Nanobody variants against a RelE/ParE family toxin

The nanobody covers a face of this type II toxin-antitoxin system toxin made largely of strands, with a helix to one side and a loop bearing glutamate, tryptophan and tyrosine to another. Nothing here was measured: both the structures and the outcomes are computed predictions.

Target sequence: MNWNIEYSKRANDFIEEHGIRERVRESIKNFILKITGLNINIDVKKLKGEWAGYYRIRKGKIRIILNPSIESKSIFVDVVDFRGNVYK

Starting nanobody: ELQLVESGGGLVQAGGSLTVSCAASGFTLSDYTMGWSRQAPGKERELVAGIFYGGNTNYADTVKGRFTISRDNAKNTLYLQMNSLKPEDTAMYYCARKDFGGGSGRPKIYWGQGTQVTVSG

Predicted structure:
């Protein structure tokens, strides 16, 4: 409910450039619901190895790389970009 | 040009403490996720600690409670404070900048040259 979402400069710049703030916020809200116990279906992957602590979320062509902190109720968004080739 | 230069390694007795440093140049350290990884002889490199641009941290279970990652943004320098050192902590310690890339770009890690930490006893 009272989760903070903080964006890296490059993530925020990408969001503003492409006008996708609401789509990104919705994807992150669904991620928060999933990690707090709701059984919802989202395209998420917990990263491993040298990337441990990160999750990758995909919604359509939007990719979000983030790190959650349950203790501080915060989401730290490192990257937002478009995945894949858009000339299909 | 991006450079990561580690320093502060050395020989320390078990139970002792040591701080290693990583001076970054060619980029603003606080804009990126940074970390420390280590590689002991005969083992694969493993993540030790990470710090996000926003200051949130994570640690490998094997070092949690004993190691603290931090940064000094004015000096563009990353630190790892290591307490209660054990012989098992003996390794080459590497500073890393983690870059997830763009949509078609691949994830990439930029490594320093490393600094040796040897724990005797």
């Amino acid at each position: 409910m009272n989760w903070n979402i903080e964006y890296s400069k490059r993530a925020n710049d990408f969001i503003e450039e492409h006008g996708i703030r609401e789509r990104v916020r919705e994807s992150i809200k669904n991620f928060i619901l999933k990690i707090t116990g709701l059984n919802i279906n989202i395209d998420v992957k917990k990263l491993k190895g040298e990337w441990a602590g990160y999750y990758r979320i995909r919604k359509g062509k939007i990719r979000i790389i983030l790190n959650p902190s349950i203790e501080s109720k915060s989401i730290f968004v490192d990257v937002v970009d478009f995945r894949g080739n858009v000339y299909k | 040009e991006l450079q990561l230069v580690e320093s502060g390694g050395g020989l320390v007795q078990a139970g002792g403490s040591l701080t290693v440093s990583c001076a970054a140049s060619g980029f603003t350290l606080s804009d990126y996720t940074m970390g420390w990884s280590r590689q002991a002889p005969g083992k694969e490199r493993e993540l030790v600690a990470g710090i996000f641009y926003g200051g949130n941290t994570n640690y490998a279970d094997t070092v949690k409670g004993r190691f603290t990652i931090s940064r000094d943004n004015a000096k563009n320098t990353l630190y790892l404070q290591m307490n209660s050192l054990k012989p098992e902590d003996t390794a080459m310690y590497y500073c890393a900048r983690k870059d997830f890339g763009g949509g078609s770009g691949r994830p990439k890690i930029y490594w320093g040259q490393g600094t040796q930490v040897t724990v005797s006893g």

The binder's CDR3 lies across target W51, Y54, I65 and V79, its CDR2 reaches target N67 and F76, and its framework meets target E50. Each variant changes the baseline, meaning the best binder so far, initially this starting design.

D99E lengthens a CDR3 aspartate that only grazes target W51. In this binder, the change leaves predicted binding about the same. E99 forms a salt bridge with target R10, perhaps too exposed to be worth much, and the baseline stays.

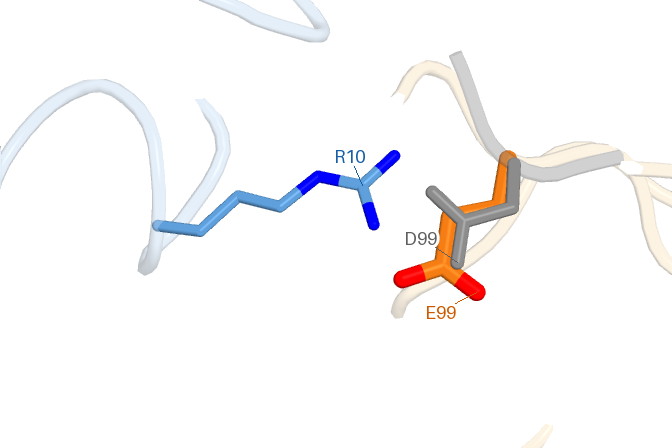
D99E beside target R10, with the old side chain gray, the new one orange and target residues blue. Only one of the repeated predictions is pictured each time, with dashes for its possible hydrogen bonds; some don't hold up in repeat predictions, and the text doesn't count them.

T33I replaces a CDR1 threonine that rests on target Y54 and hydrogen bonds to target Y54 and D78. It is a predicted loss for binding and is dropped. Isoleucine touches both residues but has no hydroxyl, so the missing hydrogen bonds are the likely cost.

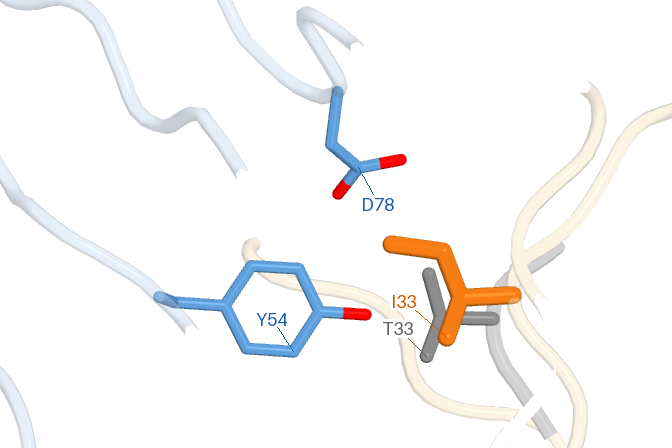
T33I with target Y54 and D78.

F100M changes the CDR3 residue nestled among target W51, Y54, I65, D78 and V79. Swapping it in is expected to give a stronger binder, and it enters the baseline. Methionine touches the same residues; its flexible chain may simply fit them better than a rigid ring.

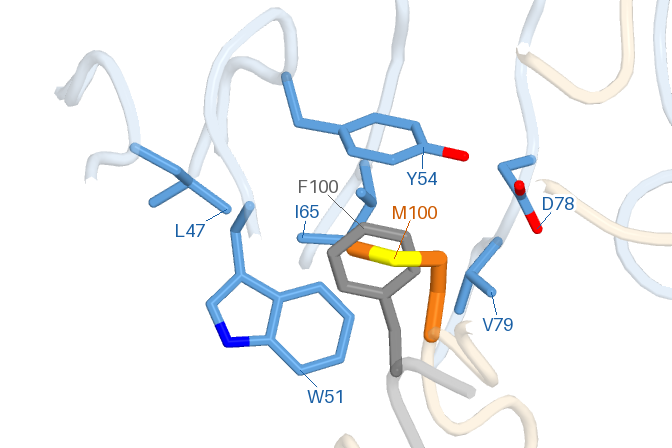
F100M among target L47, W51, Y54, I65, D78 and V79.

G54N, M100F and G102Y restore that ring and replace two glycines, G54 brushing target F76 and G102 brushing target V79 and D81. Computationally, this variant binds less well than the baseline, which stands. N54 leans on target F76 and Y102 reaches target R10, F14, V79 and V80, but binder K98 loses a salt bridge to target E50. Giving up methionine may contribute, though the changes cannot be separated here.

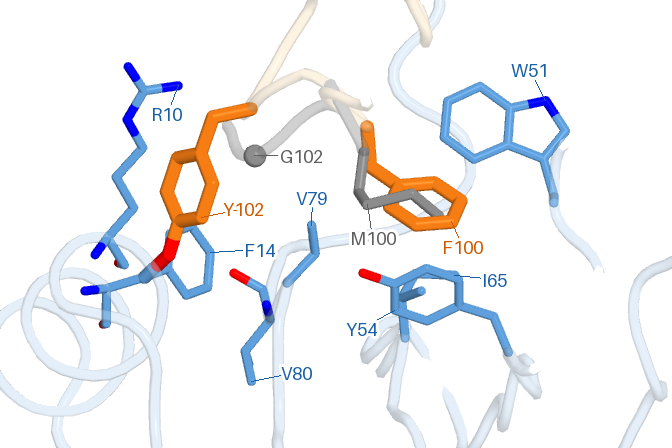
M100F and G102Y with target R10, F14, W51, Y54 and V79.

K98R, D99E and G105A all lie in CDR3. K98 bonds to the backbone and carboxylate of target E50 and lies against target W51, which D99 skims; G105 has no lasting contact. Together they reduce predicted binding and are discarded. R98 keeps lysine's interactions and the others add almost nothing, so the contacts leave this unexplained.

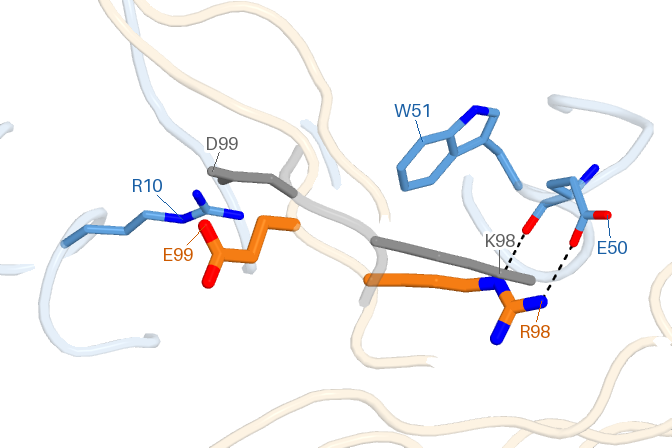
K98R and D99E near target R10, E50 and W51.

T33I, F52Y and Y53K alter the threonine bonded to target Y54, the CDR2 ring against target G53, Y54 and N67, and the tyrosine bonded to the backbone of target Y7 and S8. The set is a large predicted loss for binding and is dropped. The binder can no longer be placed reliably, so no particular contact can be blamed.

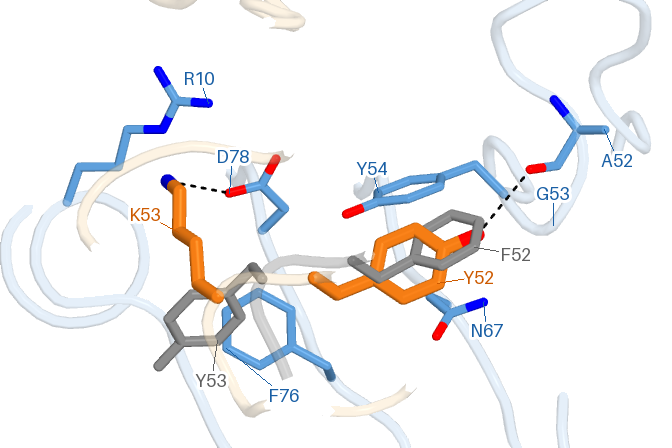
Y53K and F52Y with target R10, Y54, N67, F76 and D78.

G54N now comes alone, at the CDR2 glycine bordering target F76. The swap is predicted to leave an equally good binder, so the baseline holds. Asparagine settles against target F76 while binder Y53 lets go of target S8, possibly an even trade.

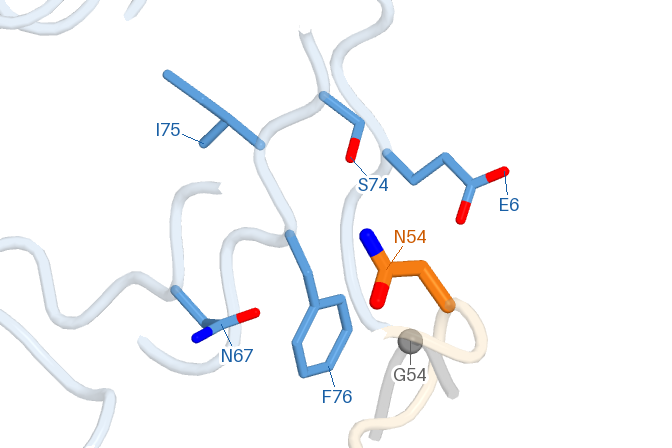
G54N near target E6, N67, S74, I75 and F76.

K108V removes a CDR3 charge that scarcely reaches target W51. Computationally, the variant binds comparably to the baseline and is not kept. Valine's contact is just as marginal, suggesting that this side chain contributes little.

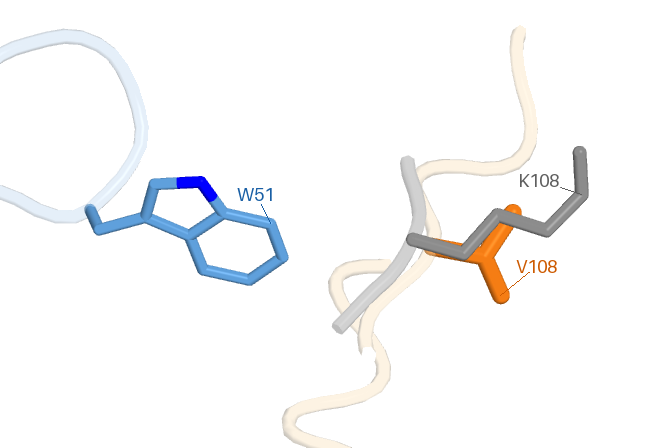
K108V beside target W51.

N56H replaces a CDR2 asparagine hydrogen bonded to target N67. In this binder it reduces predicted binding, so asparagine stays. Histidine keeps that bond, adds one to the backbone of target P68 and presses on target N67, S69 and F76. These richer contacts do not explain the decline.

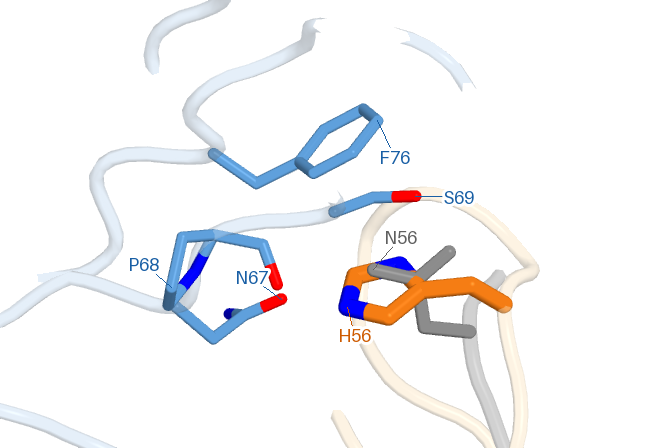
N56H with target N67, P68, S69 and F76.

Y53R, K98R and G102R put arginines where the binder meets, respectively, target Y7 and S8, target E50 and W51, and, lightly, target V79 and D81. The trio is a predicted loss for binding and is set aside. R98 behaves like lysine, and R102 lies against target R10. R53 trades its backbone bonds for a salt bridge with target D78 but also approaches target R10, so charge repulsion may contribute.

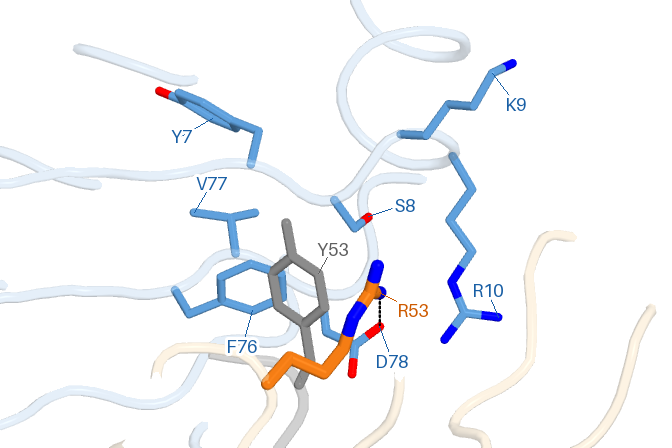
Y53R with target Y7, S8, R10, F76 and D78.

F52S, Y53T and D99V remove the rings covering target G53, Y54 and N67 and target Y7 and S8, along with the acid near target W51. Swapping them in is expected to weaken binding, and the baseline stands. S52 and T53 both touch target F76 instead, while V99 remains peripheral. The smaller pair probably covers this surface less well.

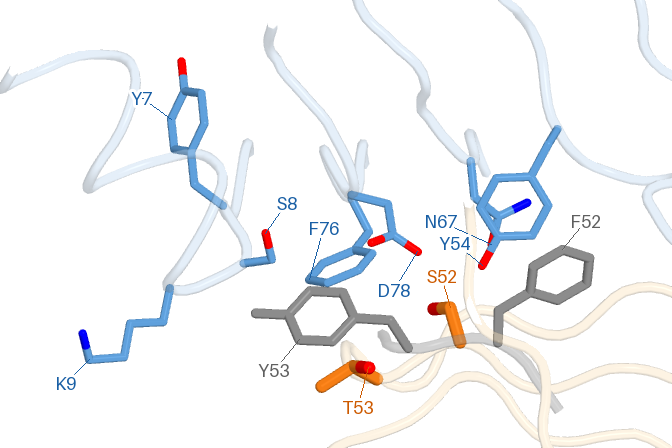
Y53T and F52S with target Y7, S8, Y54, N67 and F76.

Y53Q, D99E and G102Y change the tyrosine on target Y7 and S8, the aspartate skimming target W51 and the glycine near target V79 and D81. Computationally, this variant binds far more favorably than the baseline and replaces it. Q53 rests on target F76 and hydrogen bonds to target D78. Y102 covers target R10, V79 and D81 and bonds to the backbone of target A11, while E99 hardly engages. The binder backbone at G101 and G103 also gains bonds to target R63 and D81, suggesting that both loops seat better.

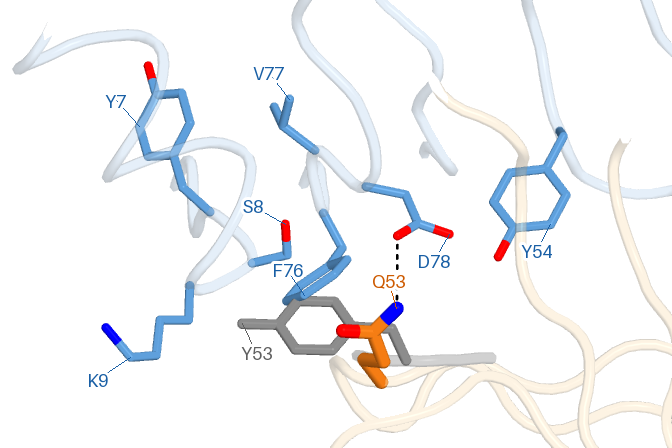
Y53Q with target Y7, S8, F76 and D78.

T33Y, F52M and N58V affect the binder's hold on target Y54, its cover of target G53 and N67, and its hydrogen bond to the backbone of target A52. In this binder they reduce predicted binding and are dropped. M52 keeps the ring's partners, Y33 bonds to target A52 instead of Y54, and V58 merely touches target A52. Losing the original hydrogen bonds is a plausible cause.

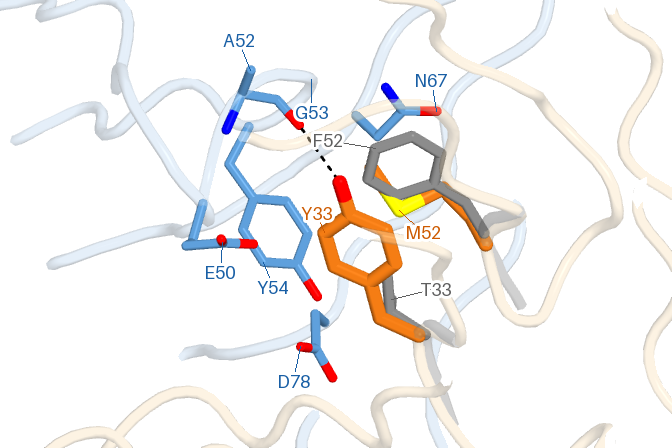
F52M and T33Y with target A52, G53, Y54 and N67.

Y102G takes away the ring lying over target R10, V79 and D81. The change is predicted to be binding-neutral, and the baseline keeps tyrosine. Glycine makes only glancing contacts, and binder G101 loses its bond to target R63. The earlier gain therefore seems not to need Y102. Since D99E alone was neutral in the starting design, Y53Q is the likeliest contributor, though it has not been isolated.

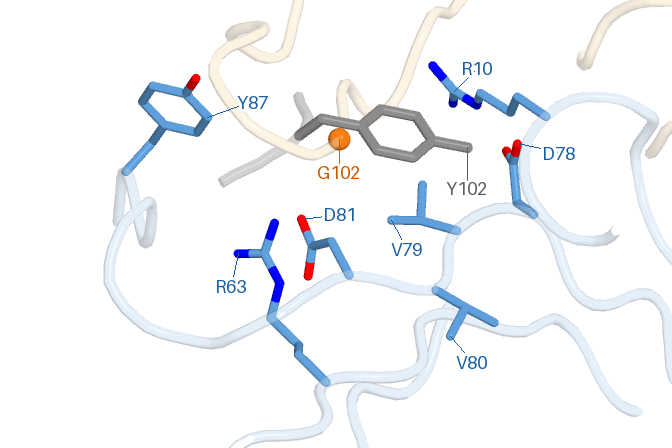
Y102G with target R10, R63, V79 and D81.

I109P replaces a CDR3 isoleucine lying against target E50 and W51. Swapping in proline is expected to leave a far weaker binder, so isoleucine stays. No dependable bound arrangement emerges. Proline lacks an amide hydrogen and restricts the backbone, which may distort the base of the loop.

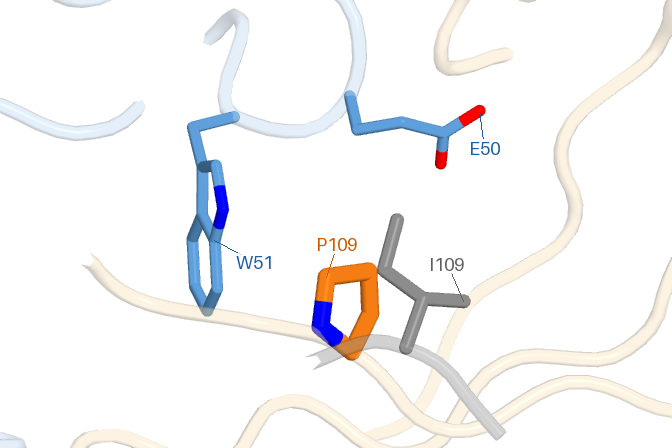
I109P with target E50 and W51.

P107I changes the CDR3 proline resting on target W51. Computationally, this variant binds far less well than the baseline and is discarded. Isoleucine still meets the tryptophan, but binder G101 and G103 lose their backbone bonds to target R63 and D81. Proline probably holds the loop in a shape that suits this surface.

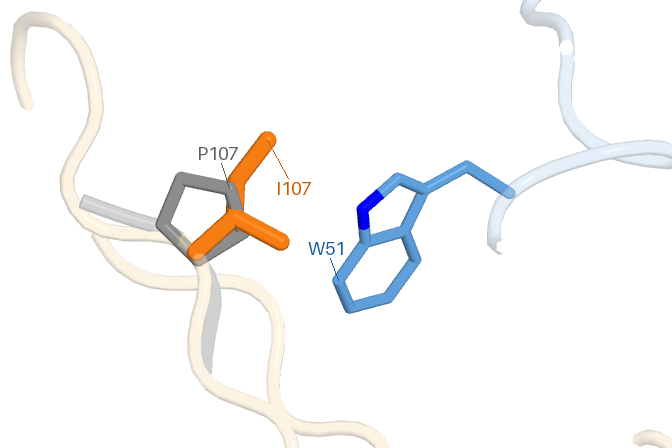
P107I against target W51.

G54N returns on the current baseline, where the glycine lightly touches target E6 and F76. In this binder it boosts predicted binding and is carried forward. N54 fits against both residues. Binder N56 bonds to target S74 instead of P68, and binder Q53 loses its bond to target D78. The same change was neutral earlier, so its value seems to depend on context, perhaps on having glutamine next door.

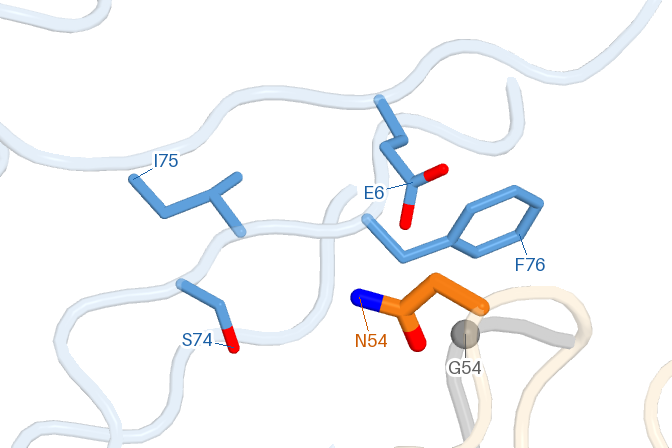
G54N with target E6, S74, I75 and F76.

F52N, Y102L and S104L replace the ring on target G53, Y54, N67 and F76, the tyrosine on target R10 and V79 to D81, and a serine grazing target N85. Together they are a large predicted loss for binding and are dropped. N52 bonds to target N67, which loses its bond to binder N56; L102 keeps only target R10, and L104 meets target G84. Because glycine was tolerated at binder position 102, suspicion falls more on F52N, without clearing either leucine.

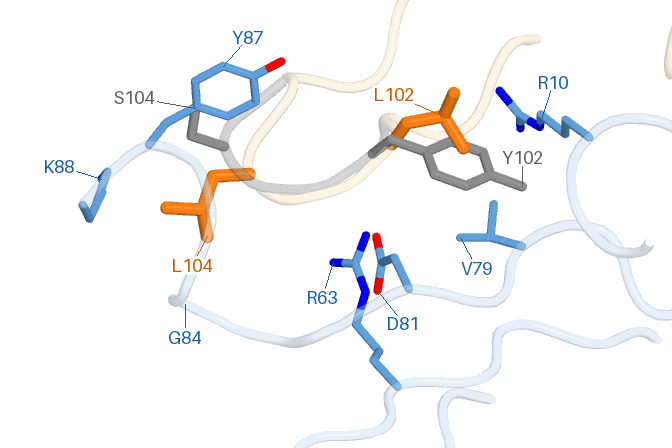
Y102L and S104L with target R10, V79, D81 and G84.

T33E, N54P and I109T alter one residue in each CDR, touching respectively target Y54, target E6 and F76, and target E50 and W51. Swapping them in is predicted to leave a far weaker binder, and the baseline holds. The complex is too uncertain to read contacts from. An acid near target D78, a constrained CDR2 and lost hydrophobic cover could each contribute.

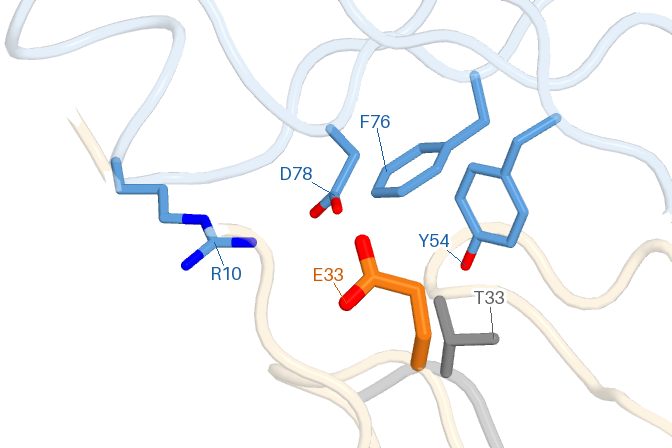
T33E with target R10, Y54, F76 and D78.

The best design overall carries Y53Q, G54N, D99E, F100M and G102Y. It is predicted to bind far better than the start, with a confidently modelled interface.

Final nanobody: ELQLVESGGGLVQAGGSLTVSCAASGFTLSDYTMGWSRQAPGKERELVAGIFQNGNTNYADTVKGRFTISRDNAKNTLYLQMNSLKPEDTAMYYCARKEMGYGSGRPKIYWGQGTQVTVSG

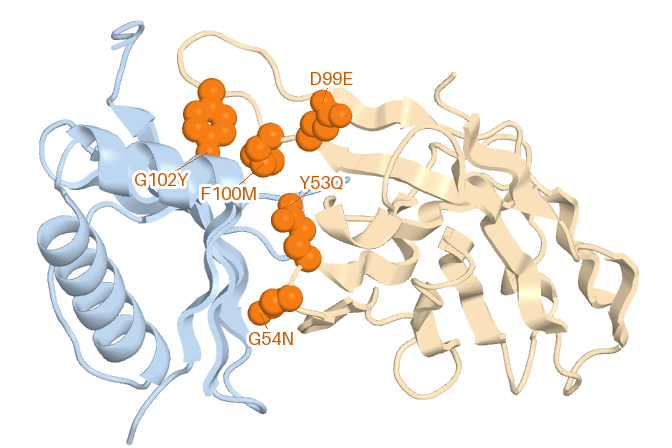
The final complex, with the target pale blue, the binder pale orange and side chains that differ from the start as orange spheres.

The predictions favor a binder that wraps target E50 and W51 with K98, P107 and I109, supported by framework S37 and W111, and offers methionine over phenylalanine at position 100 to the hydrophobic patch of target W51, Y54, I65 and V79. In CDR1 they favor the small hydroxyl side chain of T33 against target Y54. In CDR2 they favor neutral polar residues, Q53, N54, N56 and N58, around an aromatic F52, although the evidence for positions 52, 53 and 58 comes only from combined changes. Binder positions 99, 102 and 108 each tolerate the single change tried there.

They argue against removing the binder's proline at 107, adding one at 109, or placing isoleucine at 33 or histidine at 56, and more tentatively against positive charge near target R10. Extra contacts alone are a poor guide on this surface, where preserving the shape of CDR3 appears to matter more.